# An antibody meets the propanediol utilization transcriptional activator

The starting design is an antibody Fv set against the propanediol utilization transcriptional activator of Enterobacteriaceae, possibly just one domain of it. Its heavy chain (HC) lies along a target loop and reaches the following helix, where the light chain (LC) joins in. Every structure and binding outcome here comes from computation, with nothing measured.

Target: MISASTLNSELINKIAQDFAQATSLAVVVVNIHGDEISELFNFTPFCQLMRQHPEHSGRCRMSDRCGGLEASKKDQLCIYRCHAGLTDFSIPLVIAGHLVGFVLCGQVRLSNDVELVDILNVDDRWRTIRRWSRRFAMCRRWTIRGLSLRRIC

Starting design: VH: EVQLVQSGAEVKKPGSSVKVSCKASGGFSNSDLLSWVRQAPGQGLEWMGGIFIGNGETNYAQKFQGRVTITADESTSTAYMELSSLRSEDTAVYYCARINMATSYDDENPASWGQGTLVTVSS VL: NFMLTQPHSVSESPGKTVTISCTRSSGSIGDFYIYWYQQRPGSAPTTVIYRNDKRLSGVPDRFSGSIDSSSNSASLTISGLKTEDEADYYCQSFGTDPPSMVFGGGTKLTVL

Computed backbone of the complex, before any changes:
């Protein structure tokens, strides 16, 4: 018999995959602590490299946790900016009446000046990483209503 | 426990092309970086390029830009490296190497290598 | 990008301890995780250490990895040396321009 945790993992990956296919954006599902509980779908090379950077990997997890908590507080979609200056969207994931975590998608630069929540304070230590994210400027044109995507390297 | 199995050795003439395959027997992860790395006789490891499986984006070492093409077919879990305009100095063993770029999603084998493919370029 | 410099060769007696260094030329060694590969003659490389200091399953615990910020280097340490440890060892990190693997030049370990 497949355990409840194994079955939930298959469902969570299916949700993430379907979101990634529908949006053509990077998608991951995290638990309420910001730990990734799905595979990484459509992740950009920049964000995949950041997983290999010990300090920024920890900051990515913190940004994801804080973005999810903001969405949970508002009980609606939350648009936030991570420590590297990329825009993500957070949606609470509720399964069978229980908050499992958050569907996070994005890793894009918005073409418009939209007021965004900066989830983590940015200081001088992070200026280099923000320059790296801009230098990876592979803009993806996103045609979903109200948003235009910029290419991210 | 992903095993990477590469195509067999090839003998090629200068000016021709070679296409080496790399099959992931357990399938690729969406967070895999799949790289091609070559080793000339008696030399070290030389990165040629790679593909991010999850979104299909490729990057190439400047030395090989314009001569190398890396692709992946997710339906067959197979990656390919094609090197064109072959010269004698391209004689080497060509390896595929996989690194799972996710660090918080548990993976028991985050880095693995294919067995290598000898490509000999001679007249 | 940057270079990773390793000694060309190291040697030590069975039962002793050896340390293979991997020094980064520019930027910080701590920027990206270090991986260590073992390559025996005629064979493909195999992974021994991933993400600085984690051993791959099946790798003996006498293999260990570490990072030293003050010397801007990573180290592979092999204690209780055995003749089967005789191999070439490569360190590897990641570069950003372009996103890439960066290999050290390799170190030949001889166990005498």
């Amino acid at each position: 018999m497949i355990s409840a945790s194994t079955l939930n993992s298959e469902l969570i990956n299916k949700i993430a995959q379907d979101f990634a296919q529908a949006t053509s954006l990077a998608v991951v599902v995290v638990n309420i602590h910001g730990d990734e509980i799905s595979e990484l779908f459509n992740f950009t090379p920049f964000c995949q490299l950041m997983r290999q950077h010990p300090e920024h990997s920890g900051r990515c997890r913190m940004s994801d946790r804080c973005g999810g908590l903001e969405a949970s507080k508002k009980d609606q979609l939350c648009i936030y900016r991570c420590h590297a200056g990329l825009t993500d969207f957070s949606i609470p994931l509720v399964i069978a009446g229980h908050l499992v975590g958050f569907v996070l998608c994005g890793q894009v630069r918005l073409s418009n000046d939209v007021e965004l929540v900066d989830i983590l304070n940015v200081d001088d230590r992070w200026r280099t990483i923000r320059r790296w994210s801009r230098r990876f400027a592979m803009c993806r044109r996103w045609t979903i209503r109200g948003l235009s995507l910029r290419r991210i390297c | 426990e992903v095993q990477l199995v590469q195509s067999g050795a090839e003998v090629k003439k200068p000016g021709s092309s070679v296409k080496v395959s790399c099959k992931a027997s357990g399938g690729f992860s969406n967070s895999d970086l799949l790289s091609w790395v070559r080793q000339a006789p008696g030399q070290g490891l030389e990165w040629m390029g790679g593909i991010f499986i999850g979104n299909g984006e490729t990057n190439y070492a400047q030395k090989f830009q314009g001569r190398v093409t890396i692709t992946a077919d997710e339906s067959t879990s197979t990656a390919y490296m094609e090197l064109s305009s072959l010269r004698s100095e391209d004689t080497a063993v060509y390896y595929c190497a996989r690194i799972n770029m996710a660090t918080s999603y548990d993976d028991e084998n985050p880095a693995s290598w294919g067995q290598g493919t000898l490509v000999t370029v001679s007249s | 990008n940057f270079m990773l410099t390793q000694p060309h060769s190291v040697s030590e007696s069975p039962g002793k301890t050896v340390t293979i260094s991997c020094t980064r030329s520019s930027g910080s060694i701590g920027d990206f995780y270090i991986y260590w590969y073992q390559q025996r003659p005629g064979s493909a490389p195999t992974t021994v250490i991933y993400r600085n200091d984690k051993r791959l399953s099946g790798v003996p615990d006498r293999f260990s990895g570490s990072i030293d910020s003050s010397s801007n280097s990573a180290s592979l340490t092999i204690s209780g040396l055995k003749t089967e440890d005789e191999a070439d060892y490569y360190c590897q990190s990641f570069g950003t321009d372009p996103p890439s693997m960066v290999f050290g030049g390799g170190t030949k370990l001889t166990v005498l």

Numbering is sequential along each chain, and residues without an HC or LC label belong to the target.

On the loop, HC Asn30 and HC Ser104 hydrogen-bond to Glu39 and Glu36, respectively. On the helix, HC Met101, LC Phe32 and LC Phe94 gather around Leu49 and Gln52.

## The target loop and the interface rim

Compare the HC Gly54→Ser mutant with the starting design: which is predicted to bind more tightly?

Result: The mutant, which becomes the best design so far.

Glycine in this CDR-H2 position only grazes Asn42. Serine hydrogen-bonds to the backbone of Leu40, Asn42 and Phe43, adds a main-chain bond with Asn42 and rests against Phe43. Its small hydroxyl seems well matched to the loop's exposed peptide groups.

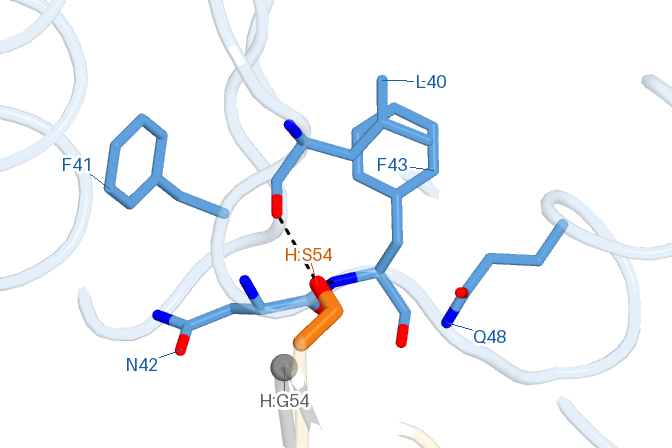
HC Gly54→Ser beside Leu40, Phe41, Asn42, Phe43 and Gln48, with the old residue gray, the new one orange and the target's residues blue. Each close-up shows one of several predicted models, with close polar atoms joined by dashes; the discussion ignores those that don't recur across predictions.

Is the interaction likely to be reinforced by LC Leu56→Phe with LC Gly95→Asp?

Result: Yes, it is predicted to be, and both substitutions carry forward.

In CDR-L3, a glycine that skims Leu49 becomes an aspartate with a salt bridge to Arg131. LC position 56, in CDR-L2, makes no lasting contact either way. The charge pair is a plausible cause, though neither substitution is tested alone.

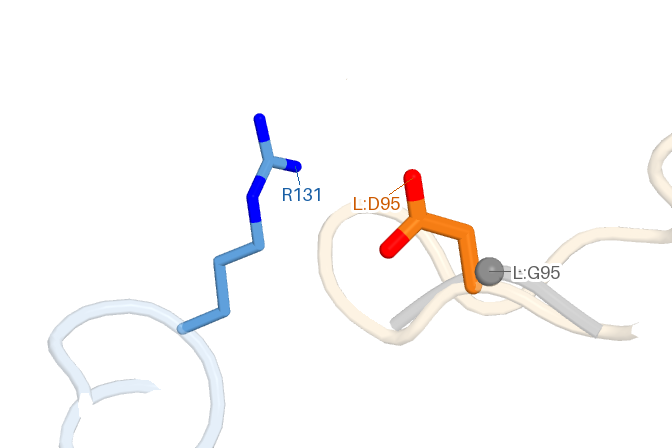
LC Gly95→Asp with Arg131.

## Where the loop meets the helix

Does HC Ala102→Trp with LC Asp31→Asn strengthen or weaken the modelled complex?

Result: It weakens it greatly.

HC Ala102 in CDR-H3 sits against Leu40, while LC Asp31 in CDR-L1 brushes Gln52, His53 and Pro54. The mutant cannot be placed reliably, so its contacts are unknown. Tryptophan may simply be too large for an alanine's space.

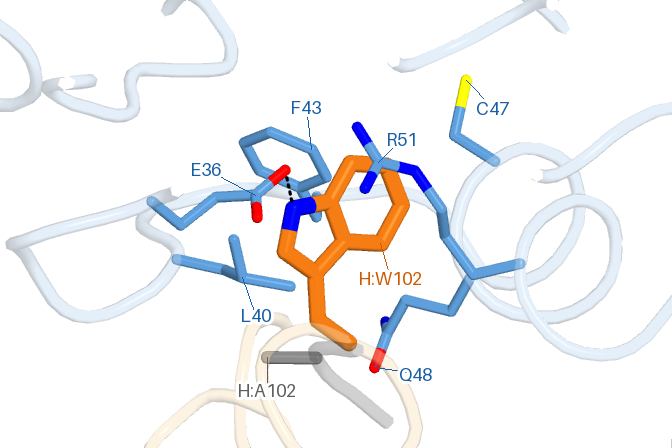
HC Ala102→Trp among Glu36, Leu40, Phe43, Cys47, Gln48 and Arg51.

Would HC Asn30→Val with LC Tyr33→Lys hurt how this antibody sticks?

Result: Yes, it is predicted to hurt badly.

In CDR-H1, valine still touches Glu39 and Phe41 but lacks asparagine's hydrogen bonds to Glu39, which HC Ser31 takes up. In CDR-L1, lysine keeps tyrosine's contacts with Gln52 and Pro54 but drops its hydrogen bond to Ser57. Either change could be responsible.

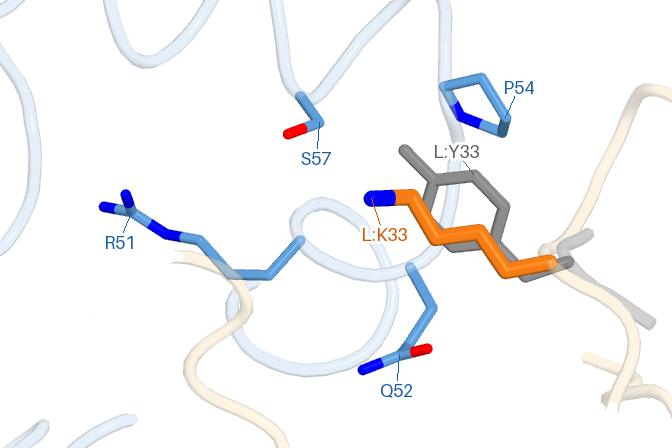
LC Tyr33→Lys near Arg51, Gln52, Pro54 and Ser57.

Compare the HC Phe52→Ser, LC Phe94→Tyr mutant with the best design so far: which is expected to bind more tightly?

Result: The best design so far, by a wide margin.

HC Phe52 lays its ring against Pro45 and Gln48. Serine still touches Pro45 and hydrogen-bonds to Gln48 and the Phe43 backbone, but probably buries less nonpolar surface. LC Tyr94 keeps the contacts with Leu49 and Gln52. Elsewhere, salt bridges to Arg131, Arg134 and Arg135 disappear.

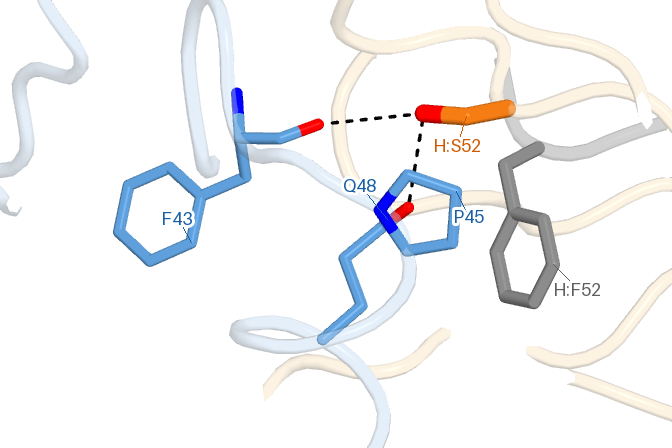
HC Phe52→Ser beside Phe43, Pro45 and Gln48.

Is the interaction likely to be reinforced by HC Ser29→Lys with HC Glu57→Asp?

Result: No, it is predicted to be undermined.

HC position 29 hardly reaches Glu39 with either side chain. In CDR-H2, aspartate retains glutamate's contact with Pro45 but loses the salt bridge to Arg135, perhaps because it is one carbon shorter.

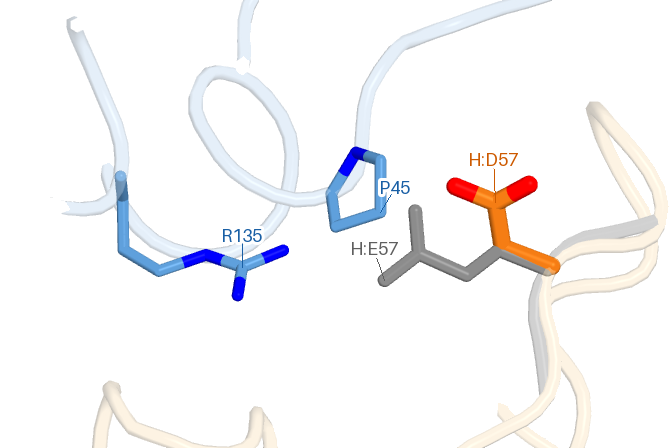
HC Glu57→Asp with Pro45 and Arg135.

Does HC Glu57→Asp strengthen or weaken the complex when paired with HC Ala102→Leu?

Result: The pair weakens predicted binding.

The Arg135 bridge vanishes again. Leucine keeps alanine's contact with Leu40 and reaches Glu36, but neighboring HC Thr103 lets go of Glu36 and Arg51. Extra bulk may displace CDR-H3, although the shorter acid could also explain the result.

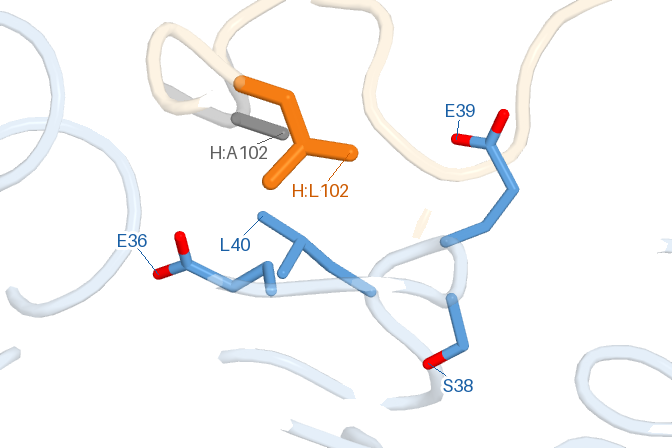
HC Ala102→Leu near Glu36, Ser38, Glu39 and Leu40.

Would HC Ser54→Trp hurt the antibody's hold on the target?

Result: Yes, the predicted loss is large.

Tryptophan leans on Asn42 and Phe43 but forms none of serine's hydrogen bonds to the loop backbone. HC Asn55 also loses its packing there. Added surface appears to be a poor exchange for a close polar fit.

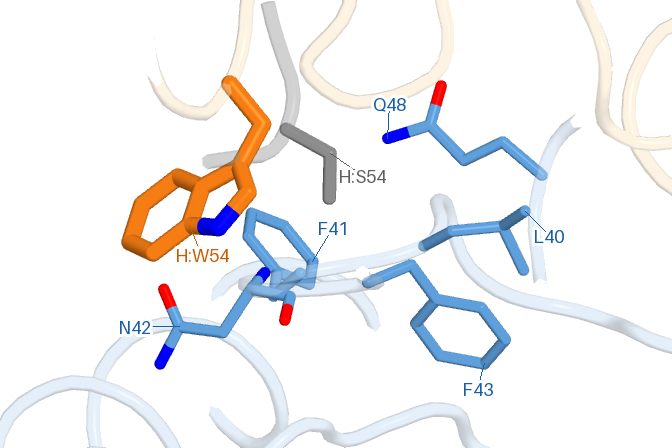
HC Ser54→Trp beside Leu40, Phe41, Asn42, Phe43 and Gln48.

## Around His53 and along the loop

Compare the HC Glu108→Arg, LC Gly30→Pro mutant with the best design so far: which has the tighter computed binding?

Result: The mutant, and both substitutions are kept.

HC position 108, in CDR-H3, has no stable target contact before or after. LC Gly30 skims His53 and Pro54, and proline skims only His53. Nearby, LC Phe32 and LC Tyr33 gain packing against His53, while LC Asp95 loses its Arg131 bridge. Proline might steady CDR-L1, but the contacts do not settle the cause.

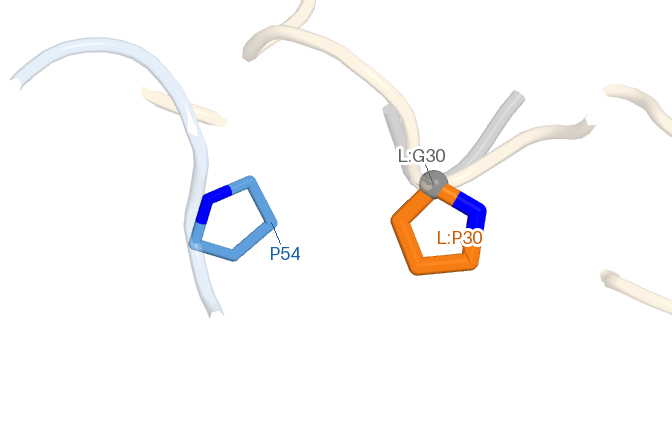
LC Gly30→Pro near Pro54.

Is the interaction likely to be reinforced by HC Asn30→Tyr with LC Tyr33→Leu?

Result: No, it is expected to suffer.

HC Tyr30 exchanges asparagine's hydrogen bonds to Glu39 for a bond and packing with Gln17. LC Leu33 holds on to Gln52 and Pro54 but misses His53, which the tyrosine reaches.

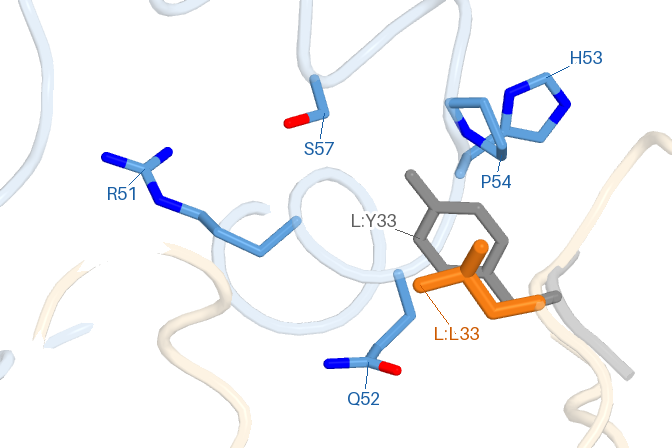
LC Tyr33→Leu among Arg51, Gln52, His53, Pro54 and Ser57.

Does HC Ser54→Leu with HC Ser104→His strengthen or weaken the complex?

Result: It sharply weakens the modelled complex.

Leucine touches Phe41, Asn42, Phe43 and Gln48 but forfeits the bonds to the loop backbone. In CDR-H3, histidine gives up serine's hydrogen bonds to Glu36 and packing on Asp35, leaving only glancing contacts. Both sites lose a small hydroxyl, and either loss may matter.

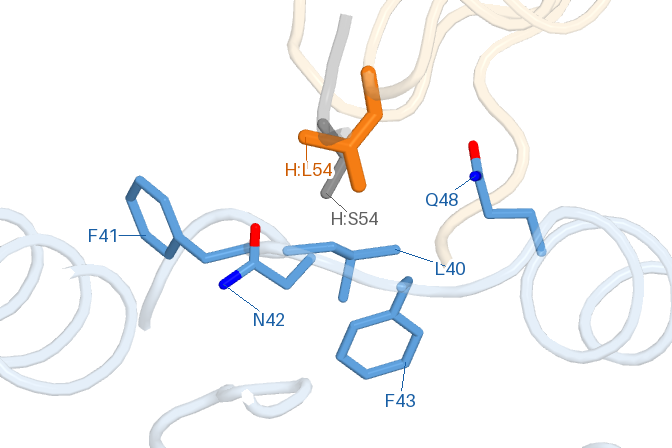
HC Ser54→Leu beside Leu40, Phe41, Asn42, Phe43 and Gln48.

## The aromatic face of CDR-L1

Would LC Tyr33→Leu alone hurt how the antibody sticks?

Result: Yes, it is predicted to hurt a great deal.

The backbone bond with Gln52 and packing on Gln52 and Pro54 survive, but the His53 contact goes. A broad ring probably covers this patch better than leucine or lysine can. The milder decline alongside HC Asn30→Tyr suggests that substitution partly compensates.

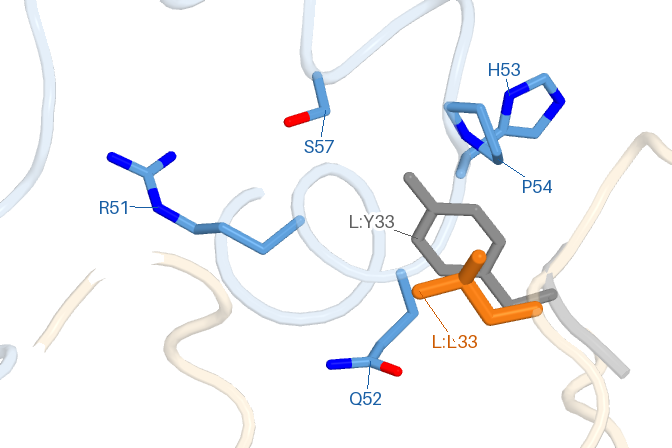
LC Tyr33→Leu with Arg51, Gln52, His53, Pro54 and Ser57.

Compare the LC Tyr35→Ser mutant with the best design so far: which is predicted to bind more tightly?

Result: Neither; they look about equivalent, so the tyrosine stays.

Serine loses tyrosine's hydrogen bond to Gln52 and makes no consistent contact. That bond may contribute little, or new contacts may offset it: LC Asp97 pairs with Arg135, and LC Pro99 meets Phe136.

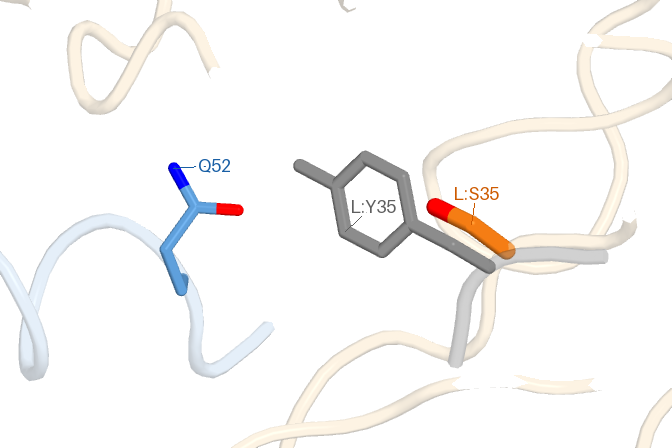
LC Tyr35→Ser near Gln52.

Is the interaction likely to be reinforced by LC Phe32→Ser with LC Asn52→Leu?

Result: No, predicted binding falls.

LC Phe32 nestles among Leu49, Gln52, His53 and Trp132, whereas serine scarcely meets the target. In CDR-L2, leucine loses only asparagine's faint contact with Pro54. The missing ring is the likelier cause, though it is not isolated.

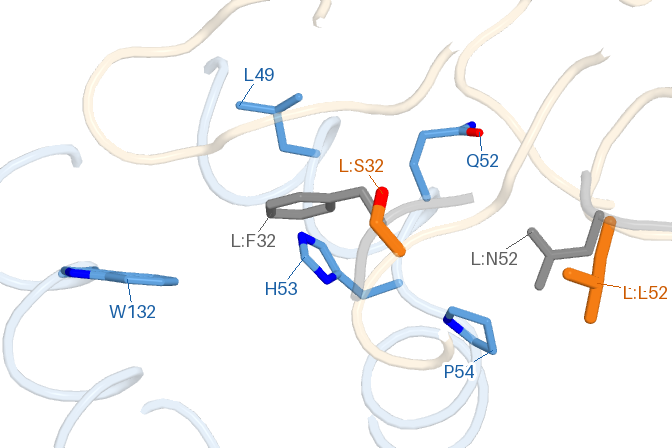
LC Phe32→Ser and LC Asn52→Leu with Leu49, Gln52, His53, Pro54 and Trp132.

## The whole interface

The best design overall carries HC Gly54→Ser, HC Glu108→Arg, LC Gly30→Pro, LC Leu56→Phe and LC Gly95→Asp. It is predicted to bind far better than the start.

Final design: VH: EVQLVQSGAEVKKPGSSVKVSCKASGGFSNSDLLSWVRQAPGQGLEWMGGIFISNGETNYAQKFQGRVTITADESTSTAYMELSSLRSEDTAVYYCARINMATSYDDRNPASWGQGTLVTVSS VL: NFMLTQPHSVSESPGKTVTISCTRSSGSIPDFYIYWYQQRPGSAPTTVIYRNDKRFSGVPDRFSGSIDSSSNSASLTISGLKTEDEADYYCQSFDTDPPSMVFGGGTKLTVL

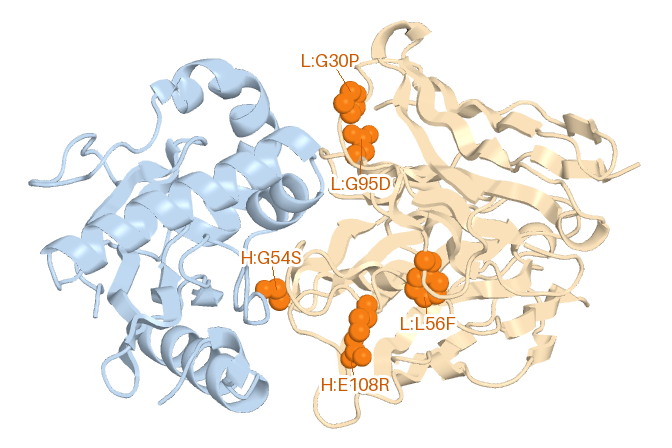
The final complex, with the target pale blue, the antibody pale orange and side chains that differ from the start as orange spheres.

The predictions favor small polar side chains against the target loop and aromatic rings against the helix. The clearest cases are HC Ser54, bonding to the backbone between Leu40 and Phe43, and LC Tyr33, covering Gln52 to Pro54.

Paired substitutions give less direct support for rings at HC Phe52 and LC Phe32, hydrogen bonding at HC Ser104, a compact HC Ala102 and the longer acid at HC Glu57. The salt bridges to Arg131 and Arg135 are absent from the final model, so neither looks essential, and LC Tyr35 appears replaceable.

Above all, the predictions argue against bulky residues at HC position 54 and against removing the rings that pack against the helix.